# Swapping side chains on a minibinder for Na(+)-translocating NADH-quinone reductase subunit B

The target is Na(+)-translocating NADH-quinone reductase subunit B from Shewanella, possibly a single domain of it.

Target sequence: MTQQELIERFDAQTLAPTIINTADATHYLVGGEDELGNFYQLTAPNKRPLLYFSLDQAKTQLKQMGLTHAHFELCSAYDEMIGIEPQIADKSSIEIRF

Starting minibinder: HRRRLRRVRRYIRQLERIARENPQVSDAAIRLVRRVAARLHRAAARGSRKRAEYWYAKLRILFEALFDPEEMRPIYRILRRLYRALFG

The two are predicted to dock like this:
């Protein structure tokens, strides 16, 4: 999804601004999350995924889009409660401000 | 090993206290900090370096998400000491 498309969806409140730290902890994704938990990633104009290598870079991207807060999701590769599906309910998501 | 784990637990408690004492840190965020810290402590107690490195990184990232750069300065000092206790 392009930056302009995301801005329009954030203004319409059909997506919530979201930063995801990937399961391997090496980078961050920026995008929007709908009420069903689907994530729509910000991509370059050529549809290439945009990866961010620091949280500051991810925050700066959303700040440049006019935002002051977002959801932050901490994905896990090692859930010691194996057998508990990432439980849609097992949400490692918090609101952050910047 | 026991002495090392005691230091690890001490630094984890300092980090949890910082999160708990900040009024802008939500209860949900405090619970997440405790959960990640517990996983880190468990990995260290089991001697799994790979898992301990993973959960240390997640704990650091979580604090970076919750605190601005100025607030992170003293937190980085504690995280560095925790890293040395875990891996040094």
């Amino acid at each position: 999804m392009t930056q302009q498309e995301l801005i329009e969806r954030f203004d319409a409140q059909t997506l919530a601004p979201t930063i995801i730290n990937t399961a391997d902890a090496t980078h961050y994704l920026v995008g929007g999350e709908d009420e069903l938990g689907n994530f729509y990633q910000l991509t370059a104009p050529n549809k290439r995924p945009l990866l961010y290598f620091s949280l500051d870079q991810a925050k700066t991207q959303l700040k440049q889009m006019g935002l002051t807060h977002a959801h932050f999701e901490l994905c896990s590769a090692y859930d010691e409660m194996i057998g508990i599906e990432p439980q849609i309910a097992d949400k490692s998501s918090i609101e952050i401000r910047f | 090993h026991r002495r090392r784990l005691r230091r690890v637990r001490r630094y984890i408690r300092q980090l949890e206290r910082i999160a708990r004492e900040n009024p802008q840190v939500s209860d949900a965020a405090i619970r997440l900090v405790r959960r990640v810290a517990a996983r880190l402590h468990r990995a260290a107690a089991r001697g799994s370096r790979k898992r301990a490195e993973y959960w240390y990184a997640k704990l650091r990232i979580l604090f970076e998400a919750l605190f601005d750069p100025e607030e992170m300065r003293p937190i980085y000092r504690i995280l560095r000491r925790l890293y040395r206790a875990l891996f040094g």

All structures and binding outcomes here are computed predictions, with no experiment behind them.

## H1S + R51H

The predicted verdict on H1S + R51H is greatly improved binding. In the binder's third helix, Arg51 rests against target Tyr78, whereas the shorter His51 grazes target Asp79 and Met81. Binder Tyr54 and Trp55 also leave Tyr78, and binder Arg39 loses its salt bridge to Asp79. In exchange, binder Trp55 meets target Ser76 and binder Leu32 reaches target Leu74.

Position 1 makes no lasting contact, so His51 is the likelier cause, though it is not tested alone. This variant becomes the current lead.

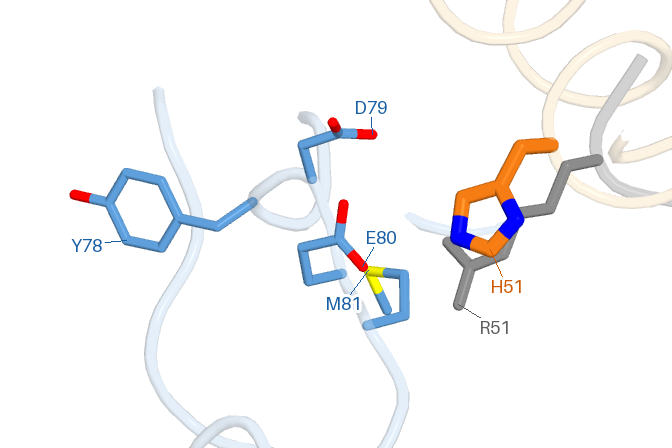
R51H near target Tyr78, Asp79, Glu80 and Met81, with the old side chain gray, the new one orange and target residues blue. The close-ups each come from a single predicted structure, whose polar contacts are dashed; the text follows the consensus of the predictions, so the two can differ.

## I61V + E64V

Introducing I61V + E64V lowers the binder's predicted affinity. Binder Val61 keeps isoleucine's partners, target Asn21, Tyr28 and Phe72, while Val64 gains contact with target Leu55 and Lys59. Binder Tyr54 trades target Asp24 for Ala77. The smaller valine may fill the space at 61 less snugly, but the contacts offer no clear explanation.

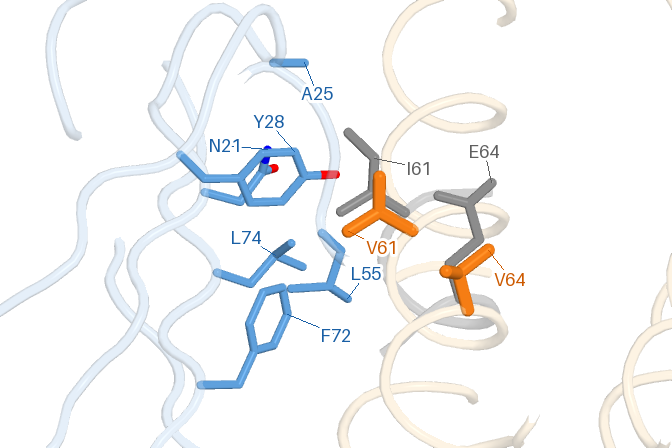
I61V + E64V with target Asn21, Tyr28, Leu55 and Phe72.

## A28K + V36I

From what the model says, A28K + V36I likely has little effect on binding. On the binder's second helix, Lys28 hydrogen-bonds to the backbone of target Ser93, and Ile36 settles against target Leu74, which valine only brushed. These extra contacts bring no net benefit, so neither swap is kept.

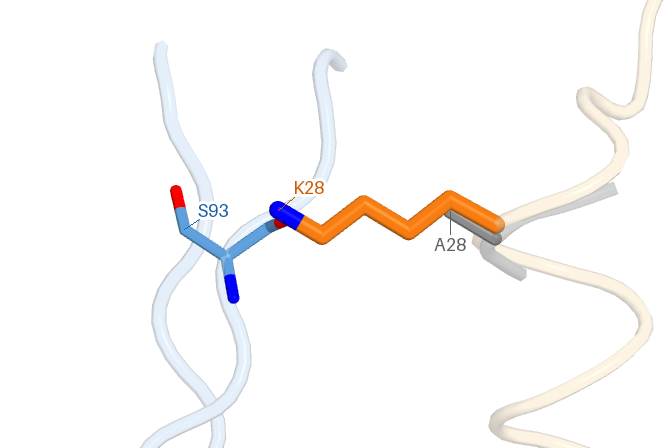
A28K beside target Ser93.

## I61N + L62Y

In the predictions, I61N + L62Y appears to compromise binding severely. The binder can no longer be placed reliably, so any explanation comes from the current lead. There, binder Ile61 lies against target Asn21, Tyr28 and Phe72, and Leu62 skims target Ile94. Polar asparagine probably suits the aromatic patch poorly, and tyrosine may be too bulky next door.

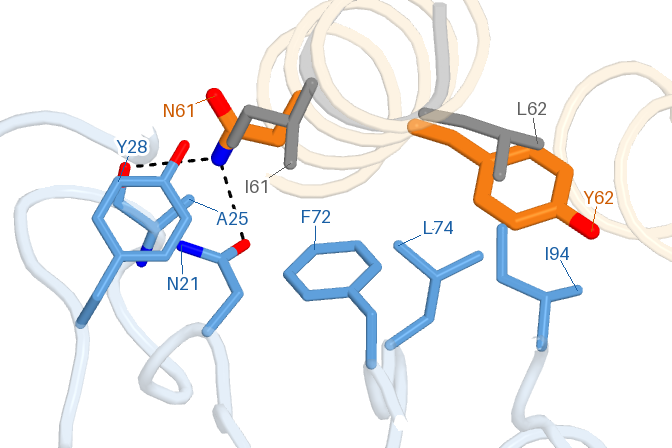
I61N + L62Y with target Asn21, Tyr28, Phe72, Leu74 and Ile94.

## A29P + E64H

The computed verdict on A29P + E64H is sharply reduced binding, with no trustworthy bound structure. In the current lead, binder Ala29 touches target Ile94, and Glu64 sits loosely by target Tyr28, Leu55 and Lys59. Proline lacks the backbone NH that a helix relies on and may distort the second helix, though His64 could share the blame.

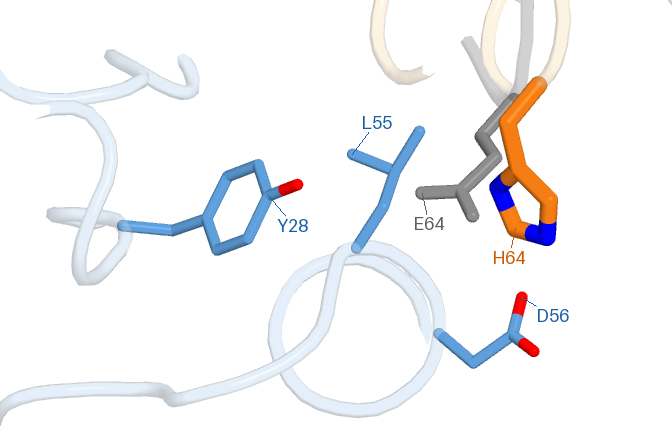
E64H near target Tyr28, Leu55 and Asp56.

## Q24D + L32Q

Introducing Q24D + L32Q greatly lowers predicted affinity. Binder Leu32 nestles against target Leu74 and Ser92, whereas Gln32 offers only a hydrogen bond to the Ser92 backbone. Binder Arg35 loses its own bond to Ser92, binder Ile61 leaves target Phe72, and loop position 24 gives up a faint touch on target Arg97. The new polar bond seems a poor replacement for hydrophobic packing.

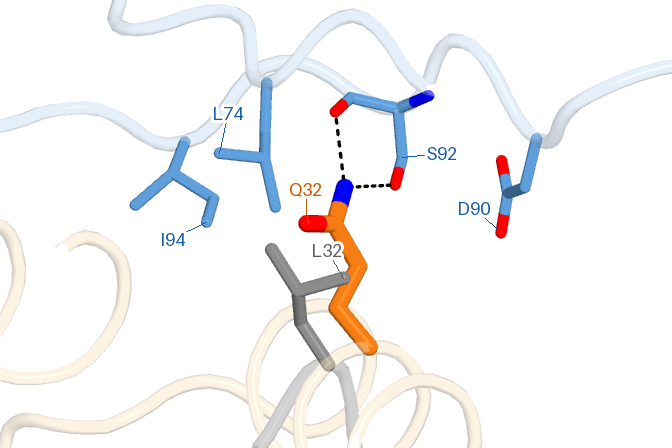
L32Q among target Leu74, Asp90, Ser92 and Ile94.

## Y54N + A57W

According to the model, Y54N + A57W likely diminishes binding a great deal, leaving the binder's placement uncertain. In the current lead, binder Tyr54 lies along target Ala23 and Asp24 and hydrogen-bonds to the backbones of target Ala23 and Ala77. Asparagine is probably too short to do the same. Binder Ala57 has no regular partner, and a tryptophan there might crowd its neighbours.

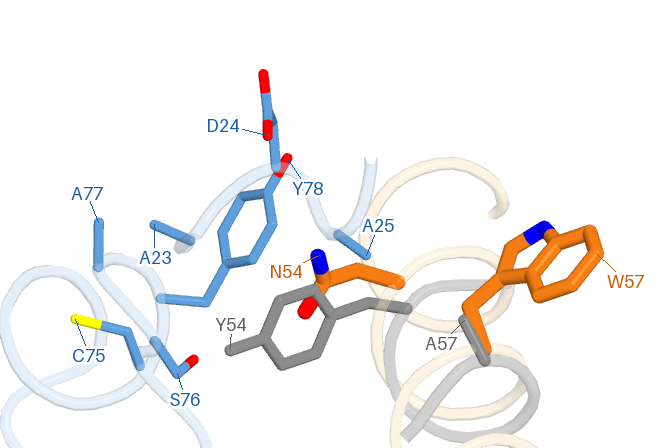
Y54N + A57W with target Ala23, Asp24, Ala77 and Tyr78.

## A44L + F67Y

Per the run, A44L + F67Y appears to boost predicted binding. Binder position 44 stays clear of the target as either residue, and Tyr67, in a loop, just grazes target Lys59 where phenylalanine had no lasting contact. The contacts do not explain the gain. Both swaps join the current lead.

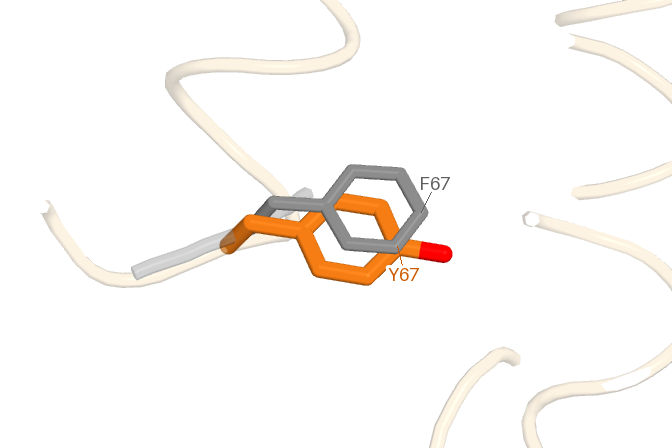
F67Y, with no target residue close enough to draw.

## L32R + R39Q

For L32R + R39Q, the predicted verdict is much weaker binding. Binder Arg32 abandons leucine's partners, target Leu74 and Ser92, for Ile94. Binder Ala29 loses its contact with that isoleucine, and Arg35 loses target Ser92 while gaining a salt bridge to Asp90. Binder position 39 goes from no steady partner to brushing target Ile82. A charge in the hydrophobic spot at 32 looks like the larger problem.

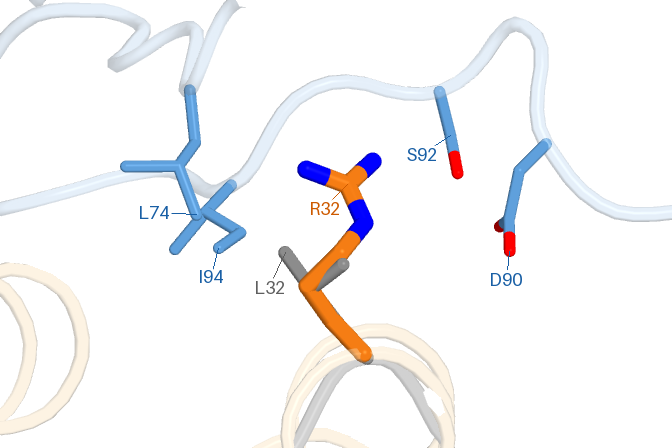
L32R near target Leu74, Asp90, Ser92 and Ile94, with the old binder laid onto the new pose.

## H51R + E53A

Introducing H51R + E53A keeps predicted affinity about where it was. In the current lead, binder His51 now hydrogen-bonds to the backbone of target Asp79 and presses against Asp79 and Ile82. Arg51 loses Ile82 but preserves the hold on Asp79, which may be why it is tolerated here. Binder position 53 is out of contact either way. The lead is unchanged.

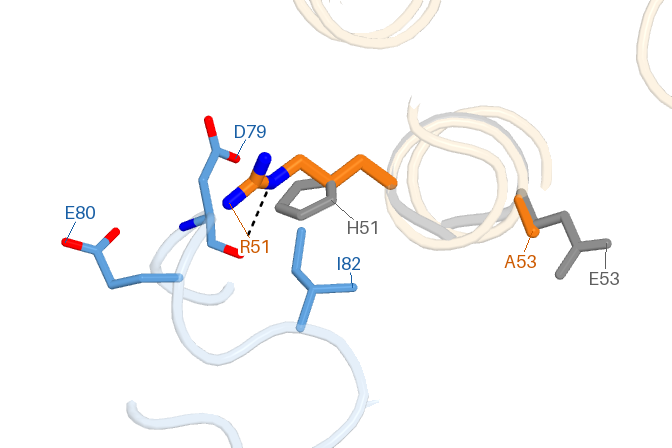
H51R + E53A with target Asp79, Glu80 and Ile82.

## R39Q + L66S

The model suggests that R39Q + L66S weakens binding substantially. Binder Leu66 covers target Ile94, which the small, polar Ser66 hardly reaches. Position 39 has no stable partner before or after. Binder His51 and Tyr54 also slip from target Asp79 and Ile82, respectively, onto Tyr78. Uncovering Ile94 is a plausible cause, although R39Q cannot be cleared.

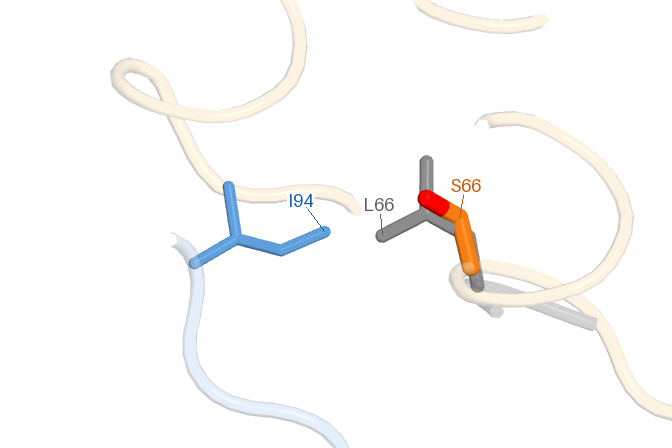
L66S beside target Ile94.

## A28I + L32Q

As computed, A28I + L32Q appears to compromise binding badly. Binder Ile28 makes only glancing contact, much as alanine did. Gln32 loses leucine's grip on target Leu74 and scarcely meets Ser92. Hydrogen bonds from binder Arg35 to target Ser92 and from binder Glu64 to target Lys59 also vanish. Glutamine at 32 has now fared poorly with different companions, which strengthens the case for leucine.

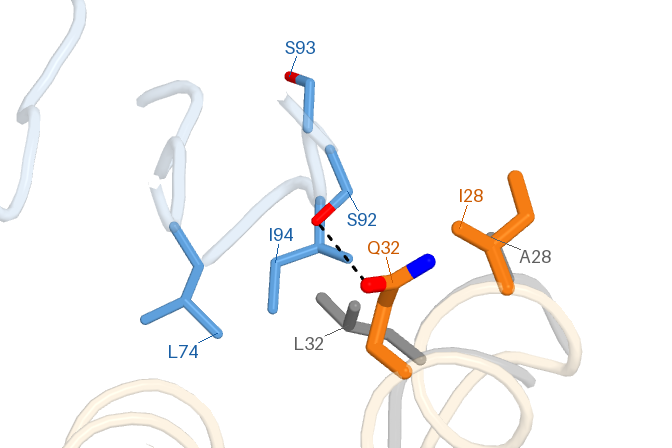
A28I + L32Q with target Leu74, Ser92, Ser93 and Ile94.

## E64N + A65K

The modelled verdict on E64N + A65K is a large loss of binding, and no dependable complex emerges. In the current lead, binder Ala65 tucks against target Phe72, and Glu64 has a backbone hydrogen bond with target Lys59. A long lysine may not fit alanine's space. The pair also makes the binder more positive near Lys59, which could repel it.

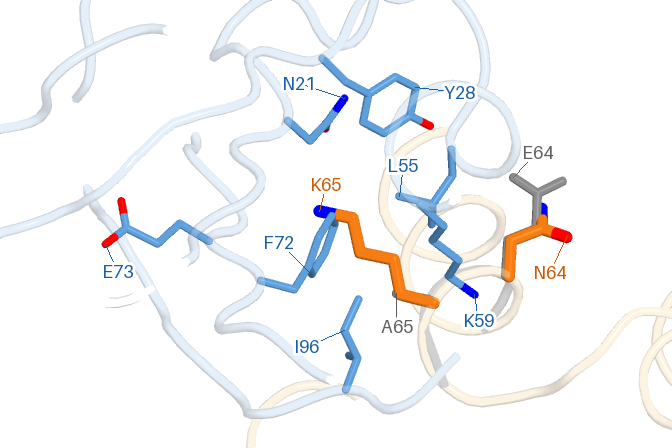
E64N + A65K laid onto the earlier design's pose, near target Tyr28, Leu55, Lys59 and Phe72.

## Q24W + K58V

Introducing Q24W + K58V cuts predicted affinity steeply. Binder Lys58 hydrogen-bonds to target Asn21 and the backbones of Thr22 and Cys75, while lying against Ala25 and Leu74. Valine keeps only Leu74, and binder Arg35 and His51 lose their hydrogen bonds too. Binder Trp24 makes firmer contact with target Arg97 than glutamine did, but the loss of lysine's polar network probably outweighs it.

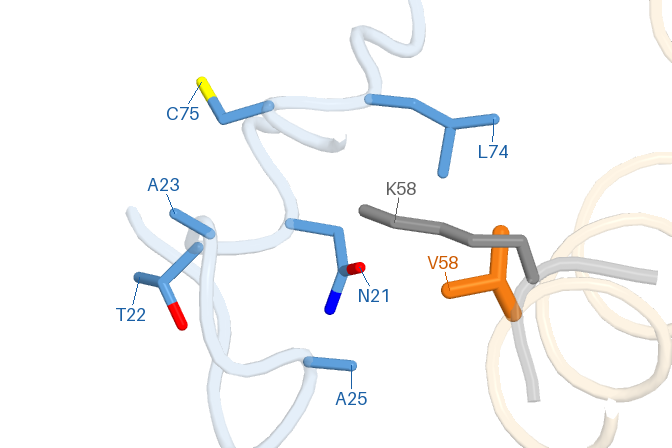
K58V among target Asn21, Thr22, Ala25, Leu74 and Cys75.

## H51N + Y54M

From what the model says, H51N + Y54M likely diminishes binding severely. Binder Asn51 lets go of target Asp79 and Ile82. Met54, lacking tyrosine's ring and hydroxyl, merely brushes target Ala23 and Ala77 and bonds to neither. Both swaps strip away contacts, so either could drive the loss, and a new salt bridge from binder Arg35 to target Asp90 does not make up for it.

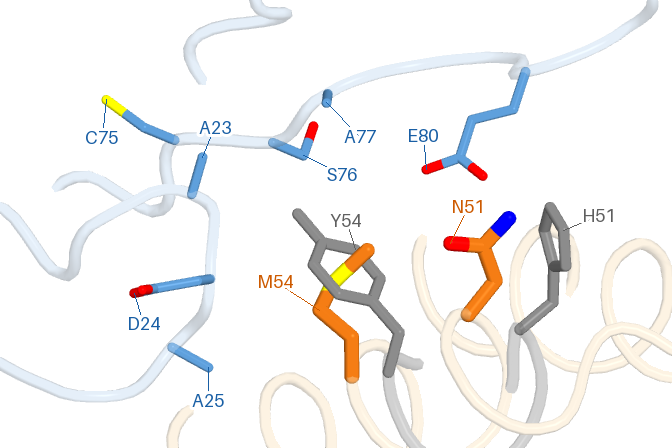
H51N + Y54M with target Ala23, Asp24, Ala77 and Glu80.

## Q24E + H51R

Per the run, Q24E + H51R appears to reduce predicted binding. Binder Glu24 turns a faint contact with target Arg97 into a salt bridge. This time, however, binder Arg51 leaves target Asp79 and Ile82 for Tyr78. Binder Tyr54 follows it there, and Trp55 loses target Ser76. That shift, reminiscent of the starting design, may cost more than the salt bridge earns.

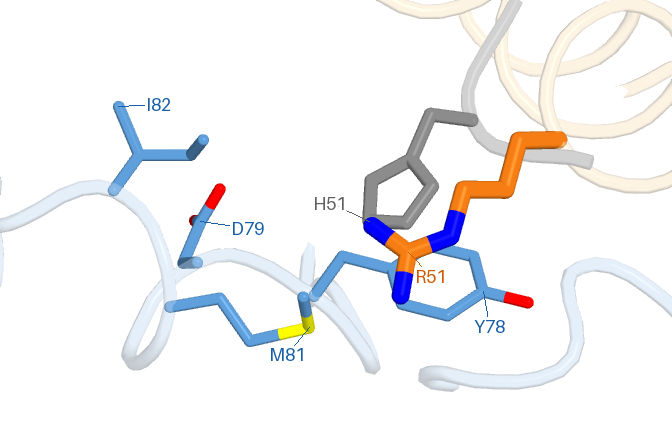
H51R near target Tyr78, Asp79, Met81 and Ile82.

## Q24E + L62V

The predicted verdict on Q24E + L62V is improved binding. Where binder Leu62 only skimmed target Ile94, Val62 sits against target Leu74, and binder Leu32 moves the opposite way, from Leu74 to Ile94. Glu24 holds no steady contact here. Better-fitting hydrophobic packing is a reasonable explanation, though the valine is not tested alone. Both swaps enter the current lead.

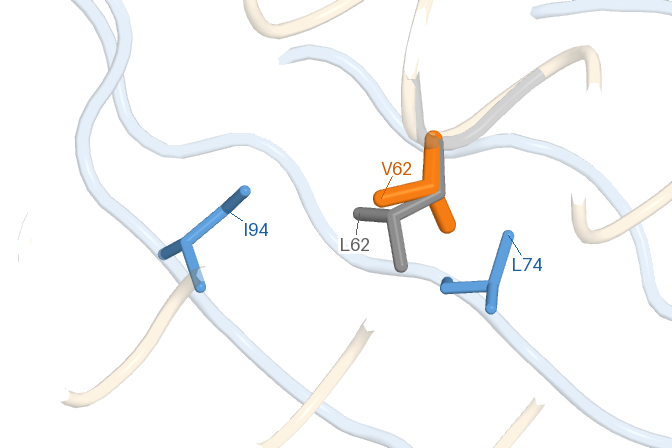
L62V with target Leu74 and Ile94.

## S1H + H51R

Introducing S1H + H51R, which restores both starting residues, greatly lowers predicted affinity. Binder position 1 remains out of contact. Arg51 again trades target Asp79 and Ile82 for Tyr78, and binder Tyr54 and Trp55 join it, losing target Ile82 and Ser76. This mirrors the first variant and suggests that histidine better holds the arrangement around Asp79. Neither swap is kept.

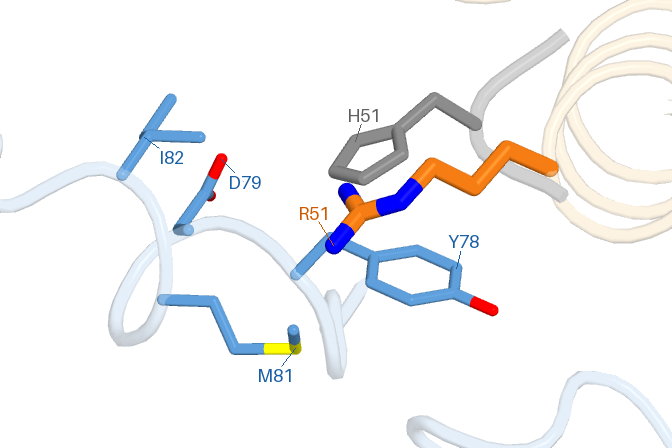
H51R alongside target Tyr78, Asp79, Met81 and Ile82.

## The final design

The best design is the Q24E + L62V variant, which carries H1S + Q24E + A44L + R51H + L62V + F67Y in all. It is predicted to bind far better than the start, with a confidently modelled interface.

Final sequence: SRRRLRRVRRYIRQLERIARENPEVSDAAIRLVRRVAARLHRALARGSRKHAEYWYAKLRIVFEALYDPEEMRPIYRILRRLYRALFG

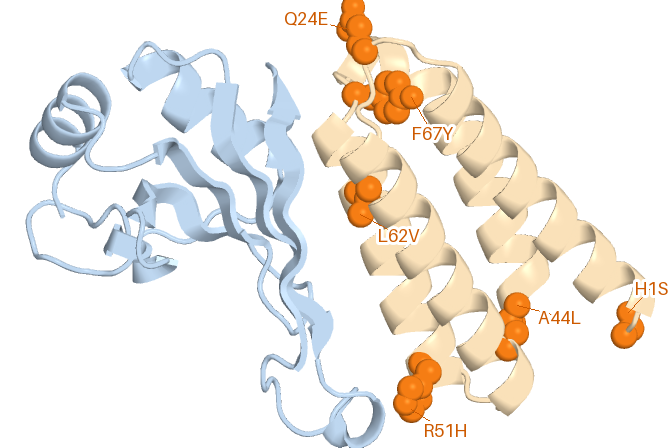
The final complex, with the target pale blue, the binder pale orange and side chains that differ from the start as orange spheres.

## What this target wants from a binder

Because the swaps come in pairs, preferences at single positions are inferences. On the binder's third helix, the predictions favor side chains that hydrogen-bond to the target's backbone: His51 for target Asp79, Tyr54 for target Ala23 and Ala77, and Lys58 for target Thr22 and Cys75. Arginine at 51 is tolerated only in the variant where it keeps Asp79, and every variant that shifts this region onto target Tyr78 fares worse.

They also favor well-sized hydrophobic residues. Binder Ala29, Leu32 and Leu66 cover target Ile94, binder Val62 meets target Leu74, and binder Ile61 and the small Ala65 rest on target Phe72. Alongside them, binder Arg35 holds a hydrogen bond to target Ser92 that several weaker variants lose.

The predictions argue against polar or charged residues at binder positions 32, 61, 65 and 66, proline at 29, and side chains at 54 or 58 that cannot reach and bond to the target's backbone. An added hydrogen bond or salt bridge elsewhere is not expected to repay the loss of these core contacts.